# Recognition of the Glucitol Operon Repressor by a Nanobody

The target is the glucitol operon repressor from *Mycolicibacterium smegmatis*, possibly one domain of it. Both chains are numbered sequentially from the first residue shown.

Target sequence: MDALVGPVAETAIASFRVDATYVGVHGIDPDAGLTSPNIAEAHTNRALIAIGAKLVVLADHTKYGEIGTNVFADLRQVDTLITDDRLADADRATLAGLVGTVMTAEVTTQP

Starting nanobody sequence: DVQLVESGGGLVQPGGSLRLSCAASESISDSAIDAWYRQGPGEQRELVAVIINEIGRAYADSVKGRFTISRDNAKNMVYLLMSNLRPEDTAVYYCNRQNLRPWGQGTQVTVSS

In silico complex, binder last:
């Protein structure tokens, strides 16, 4: 099973060796790191991070500065942050100084 | 084992364009993640563009607005359209499909006047 944790799923499942671990998060904060309000989710995320070679975090602008009760990673562990184009320039610059690379997702018109 | 073959690289002048292609030895249905990486001399492989199902496309700041990743599931192909190329885009470009190993040999892009 090839698993990807997107905004809808919030859980990454690694059932085989992969080049990167993709993790959607509830909170990304320059001081607190990656956090979740759910202890089971945080535990799962820690395990998935330990398996993957590269850590790719998915967090749109609404997750910036959100701090849940369970810290599961330091931002220096993040190789790539994928965010949207609505993250404020100053906040983006702050994260770019902490993570390896910041990528911008194209704004999609839903469905 | 699925094998990936990158093509479409070459020597171009600054400001030029190239379209890279990624063919797979077997059909890869329902790929959740398709990506292009690049690796310059003595550097680590860098993620430059990705398609993630349910999220869409994302690009590194260094290529945003100049590169476009796309895929054609009917042809089992992933593409990277590169425009307004700069010398710093010089690298071997690798595709990755379904976040799987192994890597292909890549295709060389050289941007020089």
């Amino acid at each position: 099973m090839d698993a990807l944790v997107g905004p809808v799923a919030e859980t990454a499942i690694a059932s085989f060796r992969v080049d990167a671990t993709y993790v959607g998060v509830h909170g990304i904060d320059p001081d607190a790191g990656l956090t979740s309000p759910n202890i089971a989710e945080a535990h799962t995320n820690r395990a998935l991070i330990a398996i993957g070679a590269k850590l790719v975090v998915l967090a749109d602008h609404t997750k910036y500065g959100e701090i849940g009760t369970n810290v599961f990673a330091d931002l220096r562990q993040v190789d790539t942050l994928i965010t949207d184009d609505r993250l404020a320039d100053a906040d983006r610059a702050t994260l770019a100084g902490l993570v390896g690379t910041v990528m911008t997702a194209e704004v999609t018109t839903q469905p | 084992d699925v094998q990936l073959v990158e093509s479409g690289g070459g020597l171009v002048q600054p400001g030029g364009s190239l379209r890279l292609s990624c063919a797979a030895s077997e059909s890869i249905s329902d790929s959740a993640i398709d990506a292009w990486y690049r690796q310059g001399p003595g550097e680590q492989r860098e993620l430059v563009a990705v398609i993630i199902n349910e999220i869409g496309r994302a690009y590194a700041d260094s290529v945003k607005g100049r590169f476009t990743i796309s895929r054609d599931n009917a042809k089992n192909m992933v593409y990277l359209l590169m425009s307004n190329l700069r010398p710093e885009d010089t690298a071997v470009y690798y595709c990755n499909r379904q976040n799987l190993r192994p890597w292909g040999q890549g295709t060389q892009v050289t941007v020089s006047s």

All structures and all effects on binding described here came from a prediction model; none was measured in a laboratory.

## CDR3 and the Y22 face

Trial 1 made the change R101K in CDR3. Predicted affinity stayed about the same, and R101 was kept. In the parent sequence, R101 formed a salt bridge with the target's D19 while lying close to the like-charged R17. K101 instead paired backbone to backbone with R17 and rested against R17, V18 and D19. Both side chains are positively charged, which probably explains why the swap was tolerated.

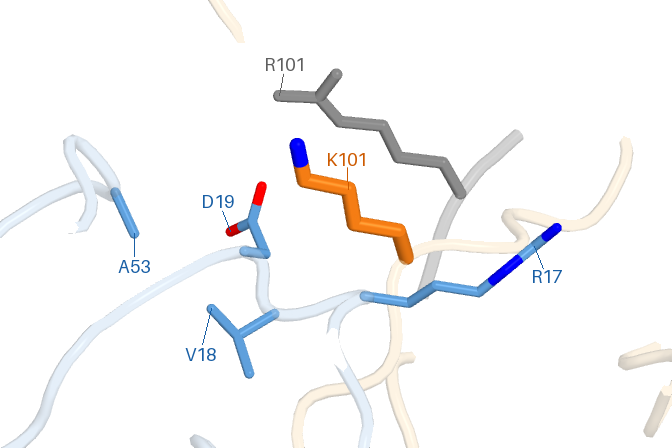
R101K in CDR3, with the old side chain in gray, the new one in orange and target residues R17, V18, D19 and A53 in blue. In every panel, a dashed line is a polar contact in that particular model; a bond that most other predictions lack is treated as absent in the text.

Trial 2 made the change I33Y in CDR1. It was predicted to be severely damaging, and I33 was kept. I33 had sat against the target's Y22, a contact between nonpolar and aromatic surfaces. The model could not place the tyrosine variant with confidence, so its contacts cannot be compared. Tyrosine is larger and carries a hydroxyl, and one or both features may have suited this spot poorly.

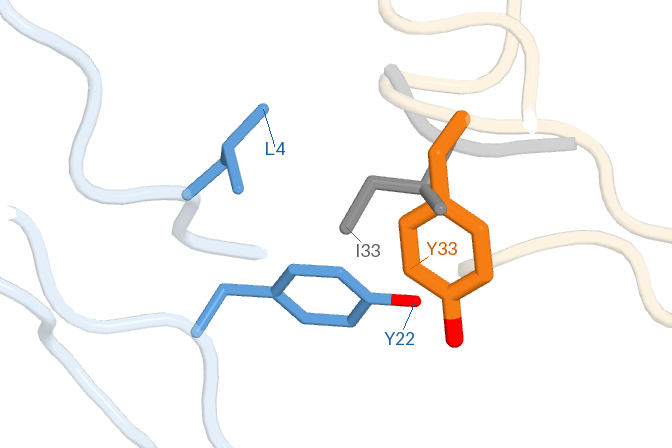
I33Y laid onto the pose of the earlier design, near target residues L4 and Y22.

Trial 3 combined I33L in CDR1 with I52R, R57K and Y59D in CDR2. The modelled interface deteriorated drastically, and none of the four was carried forward. In the parent sequence, I33 and I52 both lay against Y22, R57 formed a salt bridge and a backbone pairing with the target's E106, and Y59 paired with the backbone of T104 and touched E106. No reliable pose emerged for the variant. Y59D placed a negative charge near E106, a plausible source of repulsion, but the four changes were never separated.

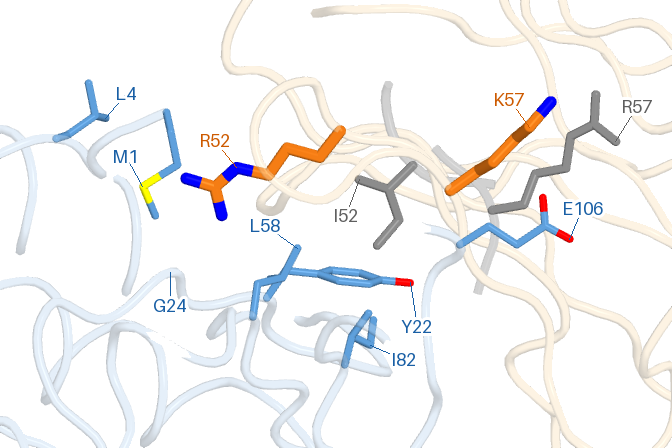
I52R and R57K, two of the four changes, with target residues M1, L4, Y22, G24, L58, I82 and E106.

Trial 4 made the change N99K in CDR3. It was computed to be roughly neutral, and N99 was kept. The side chain of N99 had hydrogen-bonded to the backbone of the target's A20; K99 had no lasting contact. The whole pose shifted: R57 lost its salt bridge with E106 and I52 left Y22, while Y37 gained a hydrogen bond to Y22, L47 reached T80 and I52 reached I82. These gains may have offset the losses.

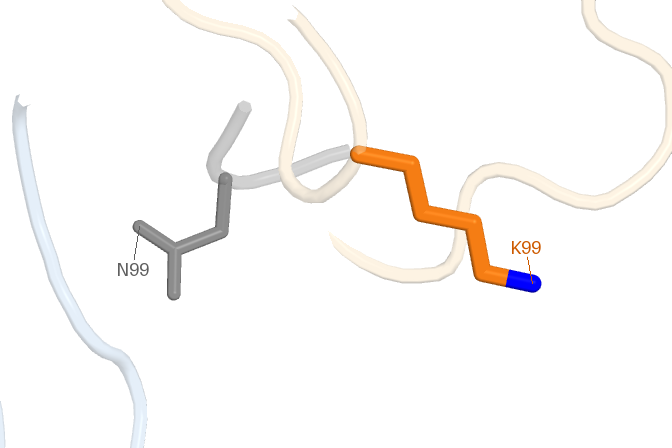
N99K in CDR3, with the old binder laid onto the new pose.

## The strand-facing side of CDR2

Trial 5 made the change A58Y. Predicted affinity decreased sharply, and A58 was kept. The small alanine had nestled against the target's M103 and A105. With tyrosine, the model found no dependable pose. The likeliest reason is size: a bulky ring had to fit where a methyl group had been.

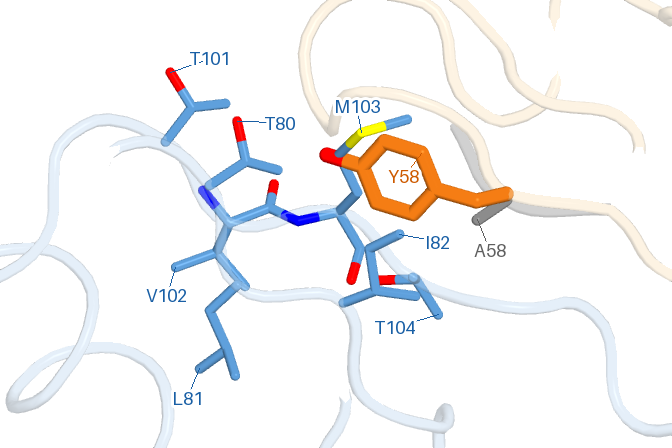
A58Y laid onto the pose of the earlier design, near target residues T80, L81, I82, T101, V102, M103 and T104.

Trial 6 combined I52V, R57L, A58L and Y59G. Together they were predicted to be highly damaging, and all four were dropped. The parent sequence had I52 on Y22, R57 bound to E106 by charge and backbone, A58 against M103 and A105, and Y59 paired with T104. The variant's pose was too uncertain to read. R57L removed the positive charge facing E106, which may have contributed, but the joint result cannot be divided among the changes.

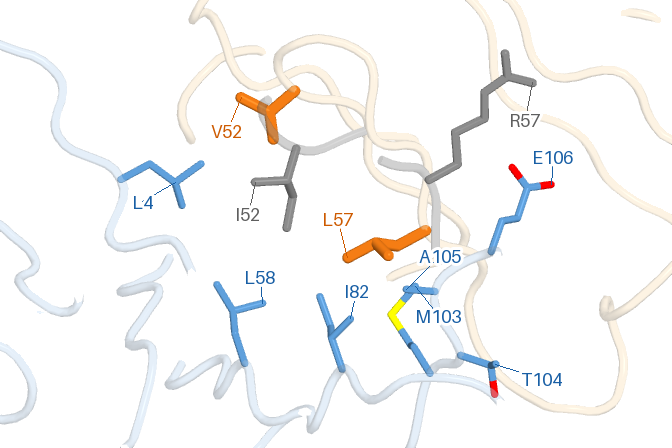
I52V and R57L, two of the four changes, laid onto the pose of the earlier design, with target residues L4, L58, I82, M103, T104, A105 and E106.

## The tip of CDR2

Trial 7 made the change I55R. Predicted affinity increased, and R55 was carried forward into a new parent sequence. I55 had made only marginal contact with the target's T108. R55 paired backbone to backbone with T108 and lay against T109. The pose also moved: I33 and I52 now met L58 and Y37 hydrogen-bonded to Y22, although R57 lost its salt bridge with E106. A long, polar side chain probably suited this threonine-rich edge better than a greasy one.

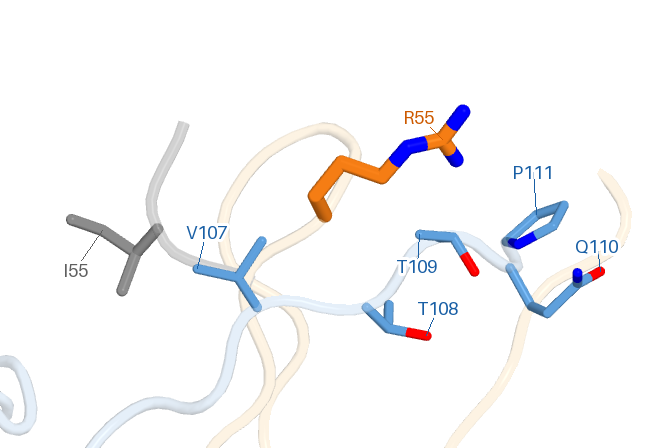
I55R at the tip of CDR2, with the old binder laid onto the new pose and target residues V107, T108, T109, Q110 and P111.

Trial 8 made the change R55Q. It was computed to be unfavorable, and R55 stayed. Q55 kept the backbone pairing with T108 but rested on V107 rather than T109. Elsewhere, I33 lost its contact with L58 and N96 its hydrogen bond to Y22. Glutamine is polar but shorter than arginine and uncharged, so polarity alone was apparently not enough.

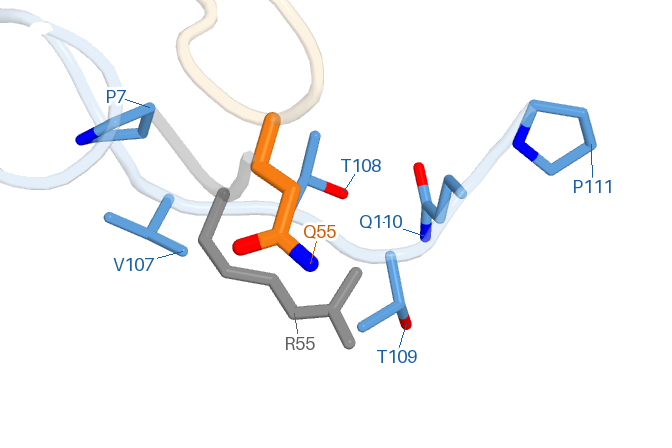
R55Q at the tip of CDR2, with target residues P7, V107, T108, T109, Q110 and P111.

Trial 9 made the change A35F in CDR1. The modelled interface worsened greatly, and A35 was kept. Alanine had only grazed the target's Y22. The phenylalanine variant gave no trustworthy pose, so no new contacts can be described. The added bulk of the ring was probably hard to accommodate.

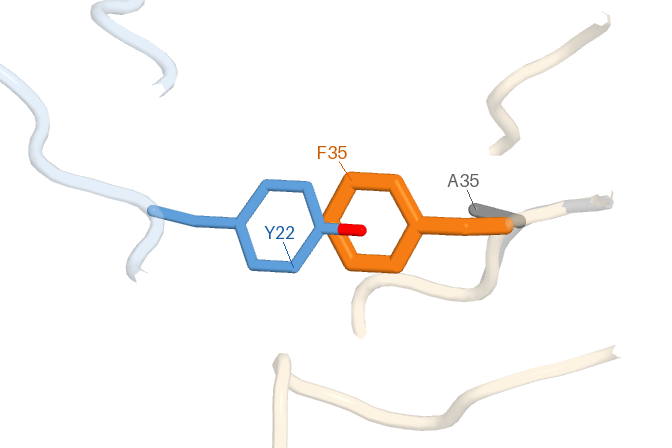
A35F laid onto the pose of the earlier design, near target residue Y22.

Trial 10 combined S31I in CDR1 with E54P, R55I and G56I in CDR2. The set was predicted to be extremely damaging, and none of it was retained. S31 and E54 had made no lasting contact with the target, G56 had lain near E106, and R55 had held T108 and T109. The variant could not be placed reliably. I55 had been present in the starting design, so its return alone seems unlikely to explain so large a loss; which partner mattered remains unresolved.

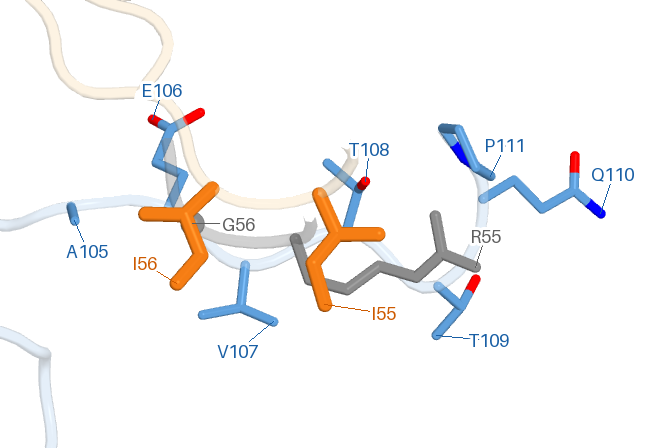
R55I and G56I, two of the four changes, with target residues A105, E106, V107, T108, T109, Q110 and P111.

## CDR3 beside D19 and A20

Trial 11 made the change N99G. The modelled interface improved, and G99 joined R55 in the parent sequence. Since the shift that came with R55, N99 had held no lasting contact. G99 paired through its backbone with the target's D19 and A20. Nearby, R101 gained a backbone pairing with R17, and D61 formed a salt bridge with R92, while I33 left L58, R55 left T109 and N96 lost its bond to Y22. Without a side chain, glycine probably let the two backbones come together.

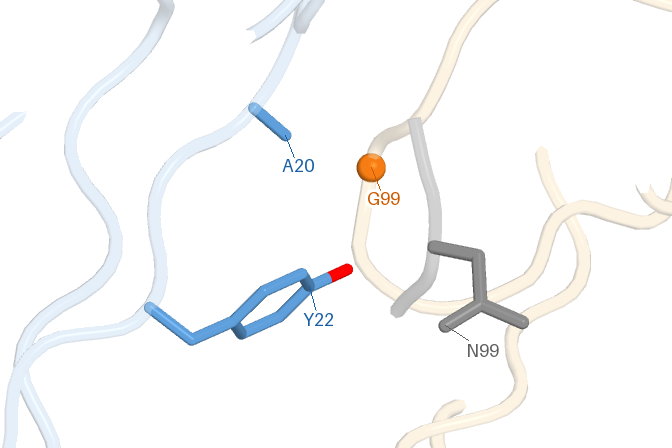
N99G in CDR3, with the old binder laid onto the new pose and target residues A20 and Y22.

Trial 12 made the change A58R in CDR2. It was predicted to be severely damaging, and A58 remained. Alanine had been resting on I82, M103 and A105 of the target. The arginine variant had no credible pose. A large, charged side chain was probably a poor match for these mostly nonpolar neighbors.

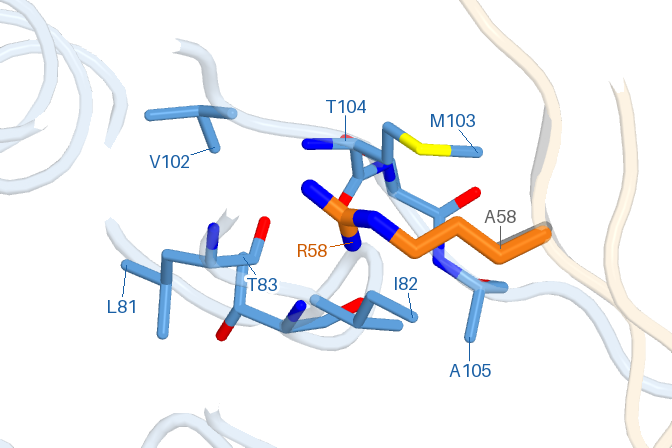
A58R laid onto the pose of the earlier design, near target residues L81, I82, T83, V102, M103, T104 and A105.

Trial 13 made the change A32R in CDR1. It was predicted to be tolerated with little effect either way, and A32 was kept. Neither residue held a lasting contact with the target, which fits the neutral result. The one recorded loss was R55's contact with V107.

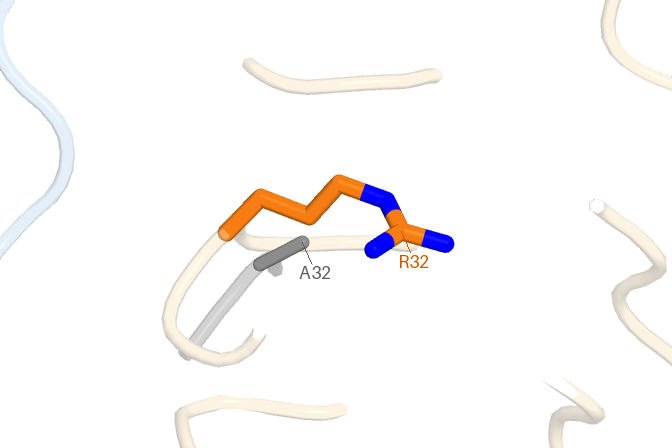
A32R in CDR1, with the old side chain in gray and the new one in orange.

## CDR2 from tip to base

Trial 14 made the change R55V. Predicted affinity fell steeply, and R55 was kept. R55 had touched V107 and bonded to the backbone of T108 through both its own backbone and its side chain. V55 kept only the contact with V107. D61 also lost its salt bridge with R92, and G99 its pairing with D19, despite new contacts from L47 to T80 and V50 to I82. Valine is short and nonpolar, so it could not replace the polar link to T108.

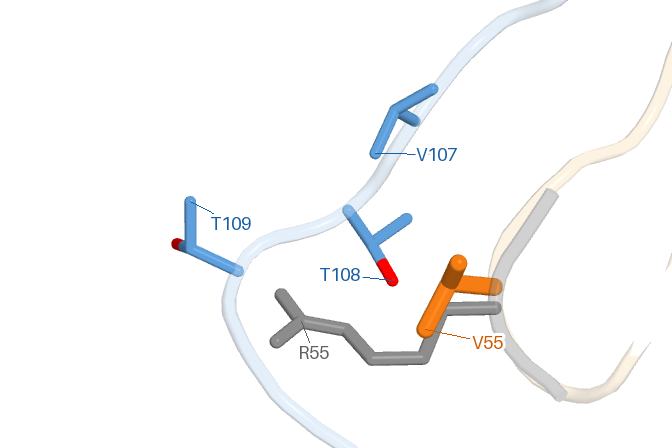
R55V at the tip of CDR2, with target residues V107, T108 and T109.

Trial 15 made the change V50Y. It was computed to be highly unfavorable, and V50 was kept. Valine had lain close to Y22, I82 and M103 without firm contact. The tyrosine variant lacked a reliable pose; its larger ring may have crowded this region.

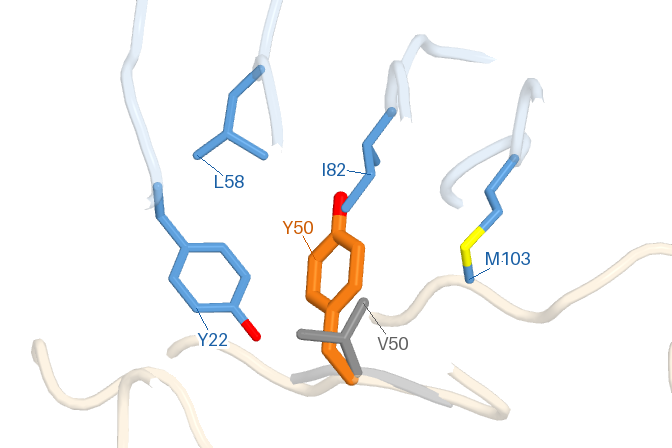
V50Y laid onto the pose of the earlier design, near target residues Y22, L58, I82 and M103.

Trial 16 combined R55M, R57N and Y59H in CDR2 with Q98I in CDR3. The modelled interface deteriorated, and all four were set aside. M55 turned to D60, I82 and T83, giving up the bonds to T108. N57 kept the backbone pairing with E106 but lost contact with T108, and H59 no longer rested on E106. I98 gained a contact with Y22, while G99 lost its pairing with A20. Losing the polar hold on T108 may have contributed, but no single change can be blamed.

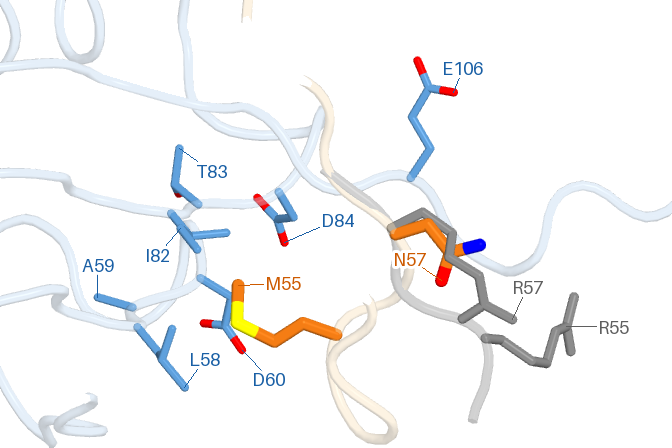
R55M and R57N, two of the four changes, with the old binder laid onto the new pose and target residues L58, A59, D60, I82, T83, D84 and E106.

## CDR1 and the edge of CDR2

Trial 17 combined I28T, S29F and A32R in CDR1 with G56E in CDR2. Together they were predicted to be advantageous, and all four were carried forward. The contacts do not explain the gain: positions 28, 29 and 32 held no lasting contact before or after, E56 only skimmed E106 and V107, and D61 lost its salt bridge with R92. A32R had been neutral alone in an earlier parent sequence, and the other three were never tested singly.

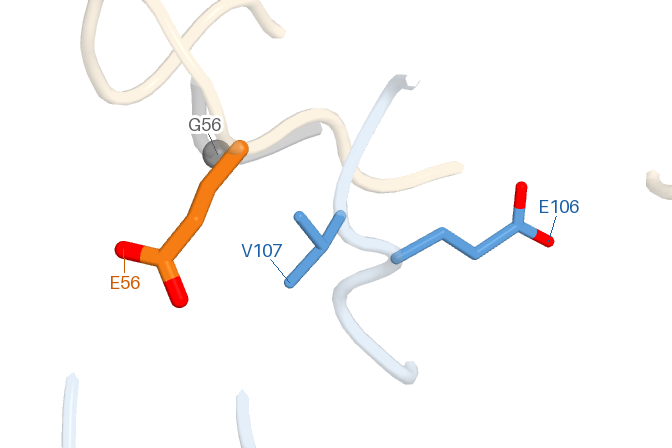
G56E, one of the four changes, with target residues E106 and V107.

## The assembled interface

This last parent sequence was the overall best, with a large predicted improvement over the starting design. It carried I28T, S29F, A32R, I55R, G56E and N99G.

Final nanobody sequence: DVQLVESGGGLVQPGGSLRLSCAASESTFDSRIDAWYRQGPGEQRELVAVIINERERAYADSVKGRFTISRDNAKNMVYLLMSNLRPEDTAVYYCNRQGLRPWGQGTQVTVSS

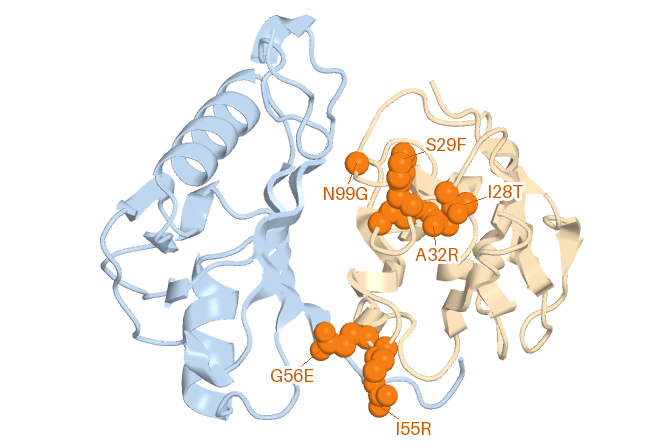
The whole final complex, with the target in pale blue, the binder in pale orange and the side chains that differ from the start as orange spheres.

## What this target wants from a binder

The predictions favored small or modest nonpolar side chains facing the target's Y22, I82 and M103. I33, A35, V50 and A58 each lost heavily when replaced singly by a larger residue. A58 was the most thoroughly probed: tyrosine and arginine both failed there, and leucine failed as part of a group.

At position 55, beside V107 and T108, arginine was favored. Isoleucine, glutamine and valine were all predicted to be weaker there, and methionine did poorly in a group. Length, polarity and positive charge together seem to suit this edge.

Near D19 and A20, glycine at position 99 was favored over asparagine, apparently because it allowed backbone pairing. Lysine there was neutral in the starting design. At position 101, a positive charge beside D19 looked useful, and arginine and lysine were nearly equivalent.

R57 and Y59 bordered E106 in the final model, but they were changed only in groups, so keeping them is a cautious choice rather than a proven need. The same doubt covers I28T, S29F and G56E, whose benefit was predicted only for the set that included A32R. Above all, the predictions advise against adding bulk where the binder meets Y22, I82 and M103, and against trading R55 for a shorter or nonpolar side chain.